Scientist: The target is a STAS domain-containing protein from Schumannella: MPVSLLTAPVTSTAPLAVDLEVDGALDAAAVLRLRRDVVASQVDGPAIVLVDVTGVDRVTASGIAGLLELLRIARSAGGELRVVGESAGLATARAALQLTTVVAVYRGRAHALAGIA

The starting design is a 67-residue minibinder: MTKEDLDYIIEFLEEAKDDPFAWEIFQSAAGIFMKAIDHPRVKKVLKAMEKNDKKAYKEELEELKKE

Predicted structure:
């Protein structure tokens, strides 16, 4: 019914989007860099953090645990964290750790902003 | 849980065991893993991590590997 909801260009109610990326290993070092950026992204109000993993060719256990921590940090500030791109290693980890409903992975930036996995 | 999934989880827990940096991160996330993973033995290992009890962690992980 209300078209205004679908086109709600009400910019004051839309959270900011912050684009981050990881290339190479999603590991402890990558998570530390991301953590700084995620915390900073929430200072001026809730933001949706988009983490692009398309360039990720290796995923460590520290990377997965850290990603969950970053999600918690963003959500506790009223924001959100969404993963963008395809990484076979991340997909395997999500399935094994039963996290497919916890960490949503989006095909591209537009899908991630729309919440359409 | 499949054997492949369990094997992945064991490698995951082994990696965290010997990396103080990884340990810190995993400890903060242990509650999420415990809620998501429906495996009593894995939950025991994660509980030890949550309590920052490396001795119990190592012991429980060795028991888990015997499955």
């Amino acid at each position: 019914m209300p078209v205004s909801l679908l086109t709600a260009p009400v910019t004051s109610t839309a959270p900011l989007a912050v684009d981050l990326e990881v290339d190479g290993a999603l590991d402890a070092a990558a998570v530390l860099r991301l953590r700084r950026d995620v915390v900073a992204s929430q200072v001026d109000g809730p933001a949706i953090v988009l983490v692009d993993v398309t360039g990720v060719d290796r995923v460590t256990a520290s990377g997965i645990a850290g990603l969950l921590e970053l999600l918690r940090i963003a959500r506790s500030a009223g924001g959100e964290l969404r993963v963008v791109g395809e990484s076979a290693g991340l997909a395997t980890a999500r399935a094994a750790l039963q996290l497919t409903t916890v960490v949503a992975v989006y095909r591209g930036r537009a899908h991630a902003l729309a919440g359409i996995a | 849980m499949t054997k492949e999934d369990l094997d992945y989880i064991i490698e995951f827990l082994e990696e965290a065991k010997d990396d103080p940096f990884a340990w810190e991160i995993f400890q903060s996330a242990a509650g999420i893993f415990m809620k998501a993973i429906d495996h009593p033995r894995v939950k025991k290992v994660l509980k030890a991590m949550e309590k920052n009890d490396k001795k119990a962690y190592k012991e429980e992980l060795e028991e888990l590997k015997k499955e």

What is the site like?

Colleague: It is largely helical and nonpolar. Two binder helices cover the target's Ala61, Ile64, Ala65 and Leu68, along with Ala93, Ala96, Leu97 and Leu99. Every structure and outcome here comes from prediction, with nothing measured.

Scientist: Tell me if changing the binder's glutamate 15 to asparagine, isoleucine 32 to serine and phenylalanine 33 to leucine compromises binding.

Colleague: Yes, predicted binding is compromised, and no reliable pose emerges. Glu15 hydrogen-bonds to the target's Ala61 backbone, while Ile32 and Phe33 both cover its Leu68. The shorter replacements may fall short, though their effects are inseparable.

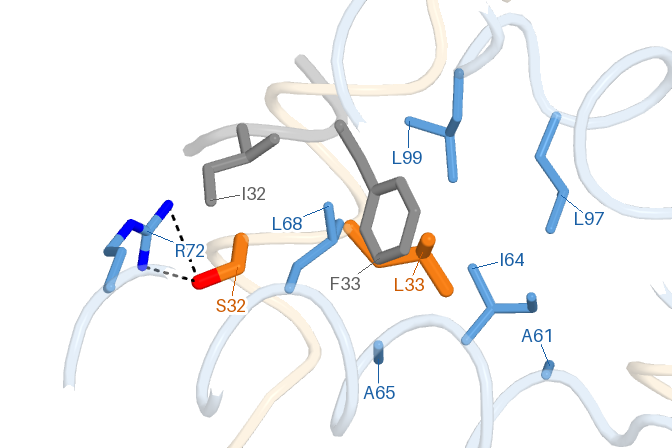
Phenylalanine 33 to leucine and isoleucine 32 to serine near target Leu68 and Leu99, with old side chains gray, new ones orange and target residues blue. Each close-up shows one of several predicted models, with close polar atoms joined by dashes; the text follows the consensus of the predictions, so the two can differ.

Scientist: Consider phenylalanine 26 to lysine. Does it raise, lower or preserve binding?

Colleague: Lowers it, by prediction, leaving the placement uncertain. The ring lies on the target's Ala61 and Ala65, which offer nothing to balance a buried charge.

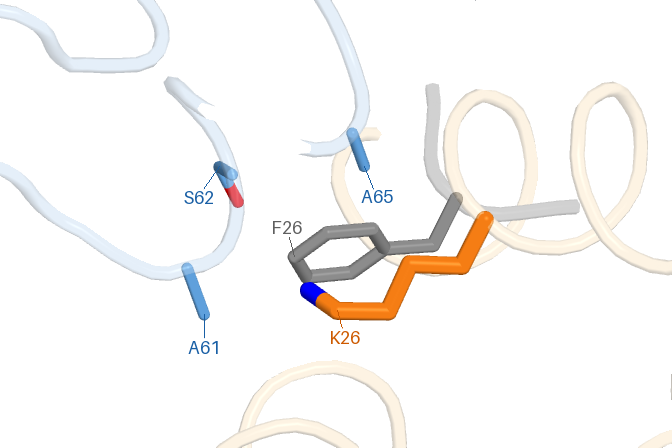
Phenylalanine 26 to lysine beside target Ala61, Ser62 and Ala65.

Scientist: With phenylalanine 12 to arginine, phenylalanine 26 to leucine and isoleucine 32 to leucine, is the binder stronger or weaker?

Colleague: Weaker in the model, with no dependable pose. Phe12 contacts the target's Ala61, Ile64 and Leu97, an unlikely home for arginine, but either leucine could also contribute.

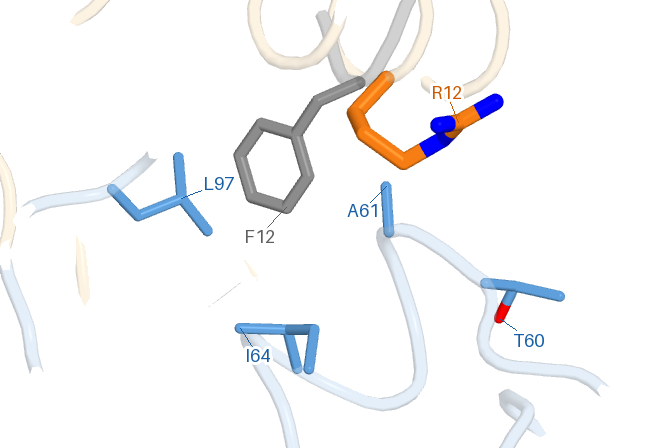
Phenylalanine 12 to arginine, overlaid on the earlier pose near target Ala61, Ile64 and Leu97.

Scientist: Is binding impaired by glutamate 15 to tryptophan, phenylalanine 21 to leucine and phenylalanine 33 to tyrosine?

Colleague: Yes, it is predicted to be, and the docking becomes unclear. The variant gives up glutamate's hydrogen bond, removes a ring from the target's Ala28 and Leu32, and adds a hydroxyl where Phe33 meets nonpolar residues. Any of these could matter.

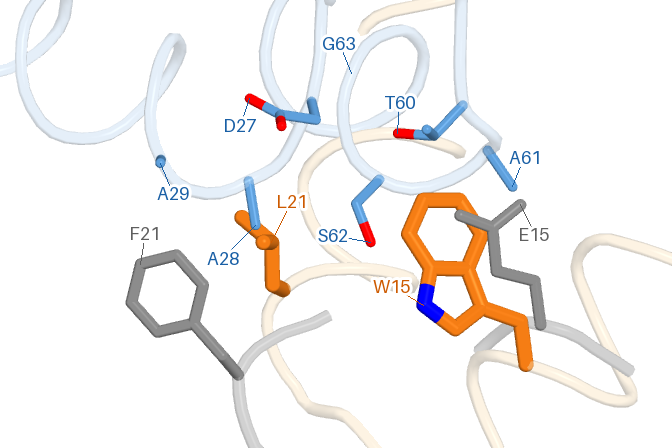
Glutamate 15 to tryptophan and phenylalanine 21 to leucine, overlaid on the earlier pose near target Ala28, Thr60 and Ala61.

Scientist: Tell me whether isoleucine 37 to tyrosine compromises binding.

Colleague: It does in the prediction, which settles on no clear pose. This binder loop residue rests on the target's Leu97, where a long, polar-tipped ring may fit poorly.

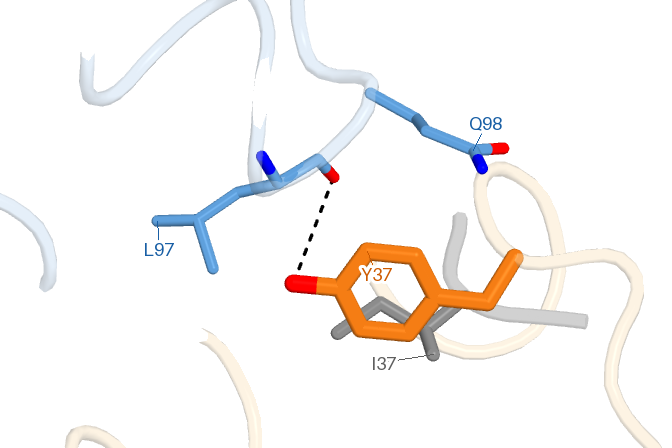
Isoleucine 37 to tyrosine beside target Leu97 and Gln98.

Scientist: What do aspartate 5 to isoleucine and alanine 22 to tyrosine do to binding?

Colleague: They lower it, as modelled, without a trustworthy pose. Asp5 touches the target's Ala96, and Ala22 its Ser62. Tyrosine may crowd a close approach, but it isn't tested alone. The starting design remains the running best.

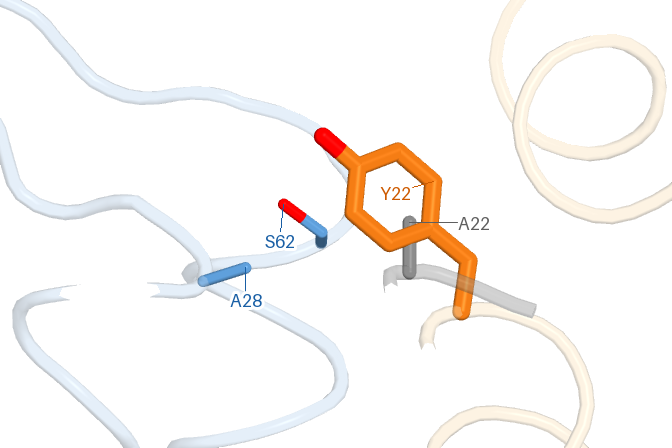
Alanine 22 to tyrosine near target Ala28 and Ser62.

Scientist: Would alanine 29 to phenylalanine make a stronger or weaker binder?

Colleague: Much stronger, by prediction, and it becomes the running best. Alanine reaches only the target's Leu68, whereas the ring also meets Arg72 and Val102, plausibly filling unused space. The pose shifts: the binder's Asp19 gains a hydrogen bond to Ser62, Tyr8 reaches Leu97 and Phe21 meets Ala65, while Ile32 leaves Leu68 and Phe33 leaves Ile64.

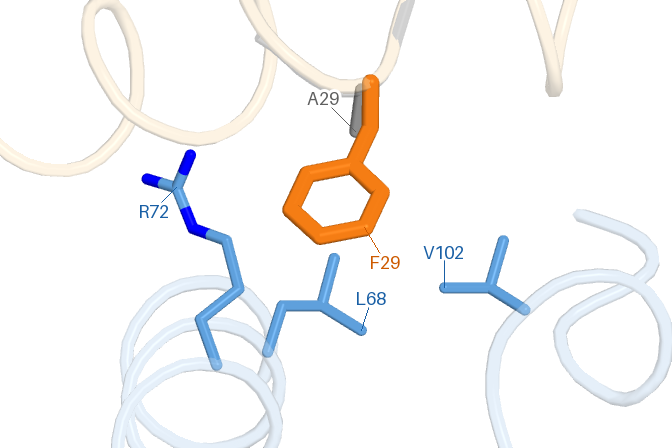
Alanine 29 to phenylalanine near target Leu68, Arg72 and Val102, with the old binder overlaid on the new pose.

Scientist: Is binding impaired by phenylalanine 21 to methionine with isoleucine 25 to methionine?

Colleague: Severely, the model suggests, and it finds no convincing pose. Both original residues now lie against the target's Ala65 and Glu69, with Phe21 also covering Gly66. Flexible methionines may grip this shallow surface less well.

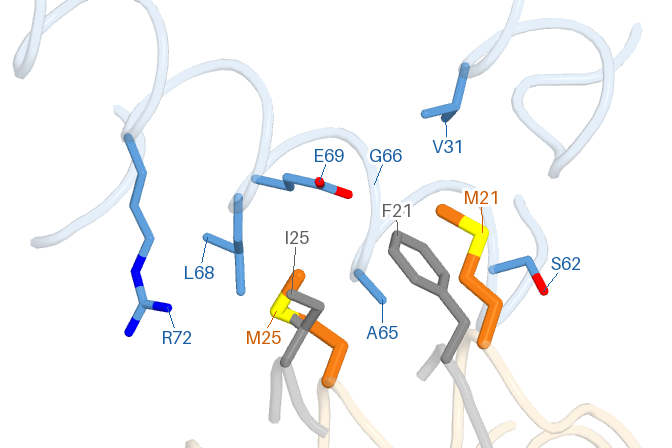
Phenylalanine 21 and isoleucine 25 each changed to methionine near target Ala65, Gly66 and Glu69.

Scientist: Tell me if isoleucine 25 to valine with phenylalanine 26 to tryptophan compromises binding.

Colleague: Yes, predicted binding falls sharply and the pose is unresolved. Valine offers the target's Ala65 and Glu69 less surface, while tryptophan may overfill the space Phe26 occupies among Ala61, Ile64, Ala65 and Leu68.

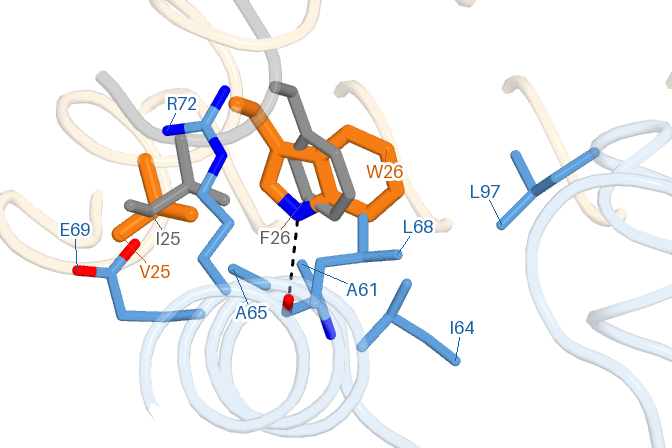
Phenylalanine 26 to tryptophan and isoleucine 25 to valine near target Ile64, Ala65, Leu68 and Glu69.

Scientist: Consider glutamate 4 to serine. Does binding rise, fall or hold?

Colleague: The computed binding falls a long way. Glutamate only grazes the target's Thr92, and serine makes no lasting contact. Elsewhere, the binder's Tyr8 loses Leu97, Ala22 loses Ala61 and Phe26 loses Leu68. The local contact hardly explains so large an effect.

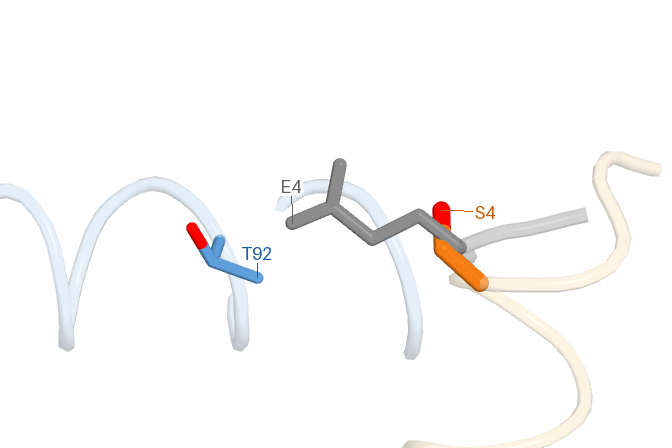
Glutamate 4 to serine beside target Thr92.

Scientist: Is the binder stronger or weaker with tyrosine 8 to leucine?

Colleague: Weaker, as predicted. Leucine keeps the target's Thr92, Ala93 and Ala96 but misses Leu97, suggesting that the ring's reach matters. The binder's Phe12 picks up Thr60 and Ala93, but Glu15, Phe26 and Phe29 each lose a contact.

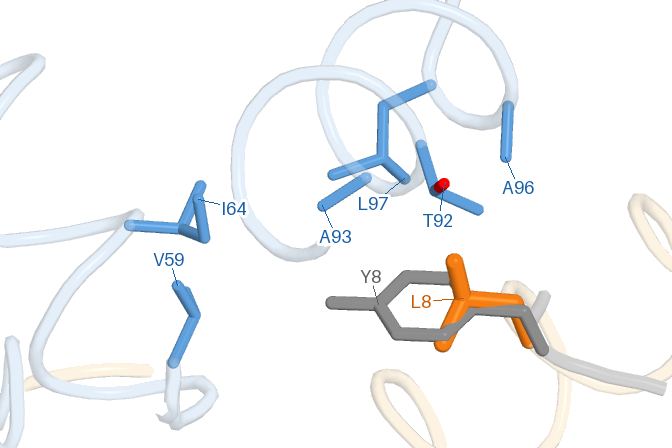
Tyrosine 8 to leucine near target Thr92, Ala93, Ala96 and Leu97.

Scientist: Is binding impaired by glutamate 4 to glutamine, phenylalanine 26 to tryptophan and alanine 36 to histidine?

Colleague: Yes, heavily, in the prediction. Tryptophan hydrogen-bonds to the target's Ala61 backbone and reaches Leu97, but gives up Ile64 and Leu68. Glutamine has no stable contact, and histidine merely brushes Gln98 and Val102, where alanine sits against Gln98 and Thr101. The new hydrogen bond evidently doesn't offset the combined losses.

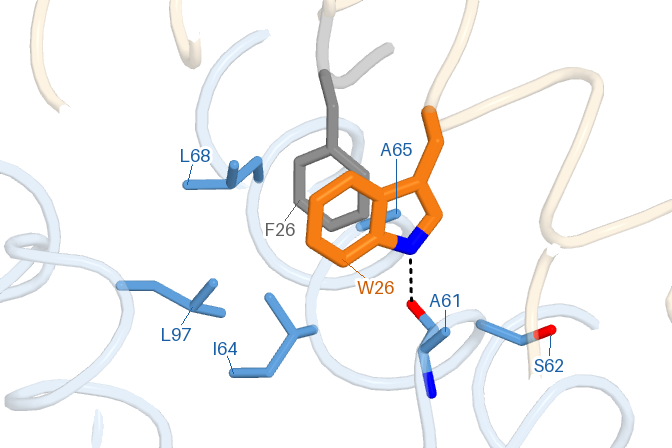
Phenylalanine 26 to tryptophan near target Ala61, Ile64, Leu68 and Leu97.

Scientist: Tell me if tyrosine 8 to phenylalanine with phenylalanine 12 to valine compromises binding.

Colleague: It doesn't; predicted binding strengthens, making this the running best. Phe8 trades the target's Ala96 for Val59 and Ile64, while Val12 keeps only Ala61, releasing Ile64 and Leu97. Perhaps valine makes room for a ring that, without its hydroxyl, can settle deeper. Neither substitution can be credited alone.

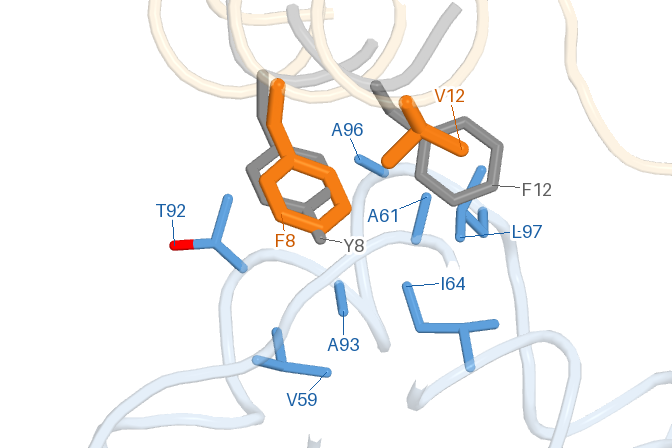
Tyrosine 8 to phenylalanine and phenylalanine 12 to valine near target Val59, Ala61, Ile64 and Leu97.

Scientist: Does phenylalanine 26 to leucine, by itself, raise, lower or preserve binding?

Colleague: Lowers it, in the model. Leucine retains the target's Ala65 but loses Ala61, Ile64 and Leu68, and the binder's Phe8 slips off Val59. Being nonpolar seems insufficient here without the ring's shape.

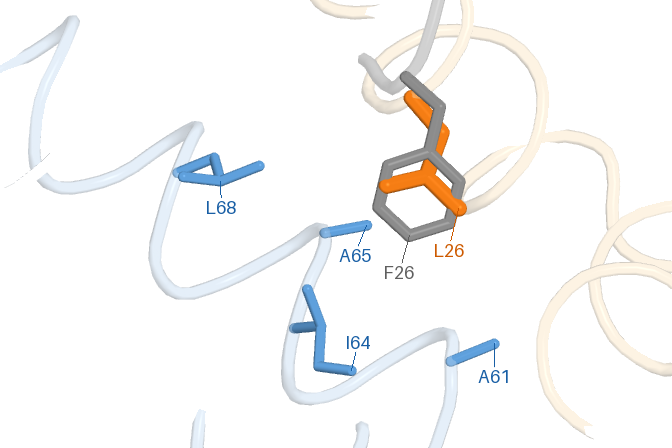
Phenylalanine 26 to leucine near target Ala61, Ile64, Ala65 and Leu68.

Scientist: Would you call the binder stronger or weaker after glutamate 15 to isoleucine?

Colleague: Far weaker by prediction, with no reliable placement. Isoleucine's side chain cannot hydrogen-bond to the target's Ala61 backbone. That residue lies at the start of a helix, where exposed backbone amides typically welcome a carboxylate, which may explain the loss.

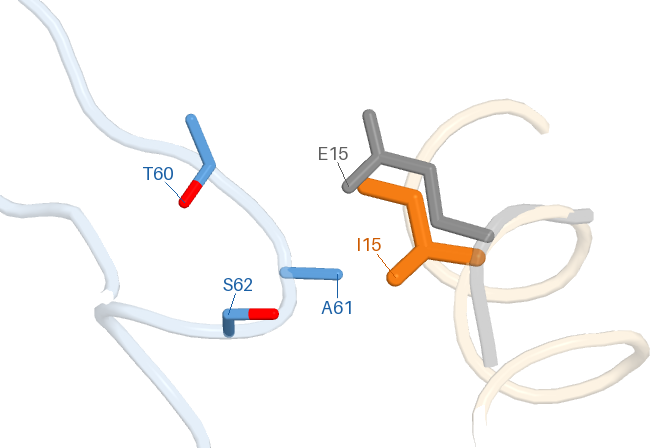
Glutamate 15 to isoleucine, overlaid on the earlier pose near target Thr60, Ala61 and Ser62.

Scientist: Is binding impaired by phenylalanine 8 to valine, glutamate 15 to tyrosine and isoleucine 25 to leucine?

Colleague: Yes, a large drop is predicted. Valine touches only the target's Ala93 and Ala96, tyrosine meets Ala61 and Ser62 without the backbone hydrogen bond, and leucine keeps isoleucine's contacts. The pose moves, and the binder's Asp19 loses its bond to Ser62. The first two substitutions are the likelier causes.

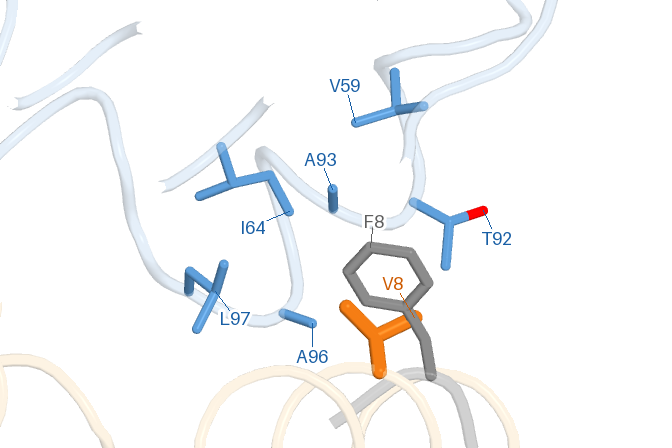
Phenylalanine 8 to valine near target Val59, Ile64, Ala93 and Ala96.

Scientist: Tell me if lysine 3 to arginine, glutamate 4 to lysine and phenylalanine 21 to tyrosine compromise binding.

Colleague: No, predicted binding improves, and this variant becomes the running best. Tyr21 still covers the target's Ala65, Gly66 and Glu69 and adds hydrogen bonds to Arg35 and Glu69. Lys4 rests on Thr92, replacing the hydrogen bond glutamate has there by this stage, and position 3 makes no persistent contact either way. The binder's Phe29 loses Arg72. Tyrosine's hydroxyl is a plausible source of the gain, though it isn't isolated.

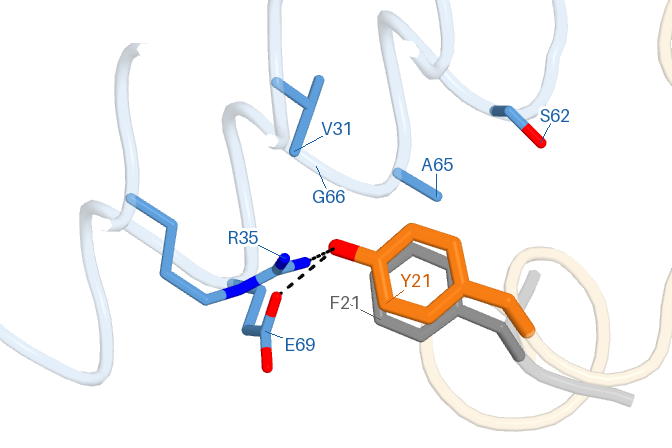
Phenylalanine 21 to tyrosine near target Arg35, Ala65, Gly66 and Glu69.

Scientist: Which design is best overall?

Colleague: That last one, with a confidently modelled interface and predicted binding far above the start. It carries Arg3, Lys4, Phe8, Val12, Tyr21 and Phe29: MTRKDLDFIIEVLEEAKDDPYAWEIFQSFAGIFMKAIDHPRVKKVLKAMEKNDKKAYKEELEELKKE

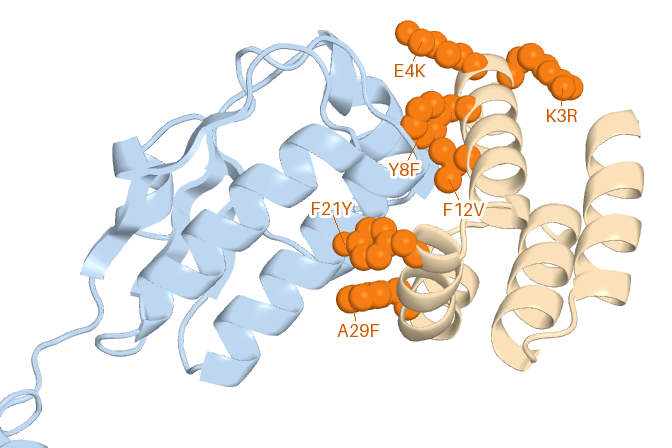
The final complex, with the target pale blue, the binder pale orange and side chains that differ from the start as orange spheres.

Scientist: So what does this target want?

Colleague: The predictions favor a nonpolar core built from phenylalanines. The binder's Phe26 spans the target's Ala61 to Leu68, Phe29 covers Leu68 and Val102, and Phe33 meets Leu68 and Leu99. Phe8, paired with a small Val12, reaches Val59, Ile64 and Leu97.

Around that core, they favor well-placed hydrogen bonds: binder Glu15 to the target's Ala61 backbone, Asp19 to Ser62, and Tyr21 to Arg35 and Glu69. They disfavor lysine or leucine at binder position 26, leucine at 8, isoleucine at 15, tyrosine at 37 and serine at 4. Tryptophan at 26 also fares poorly, though it appears only alongside other substitutions.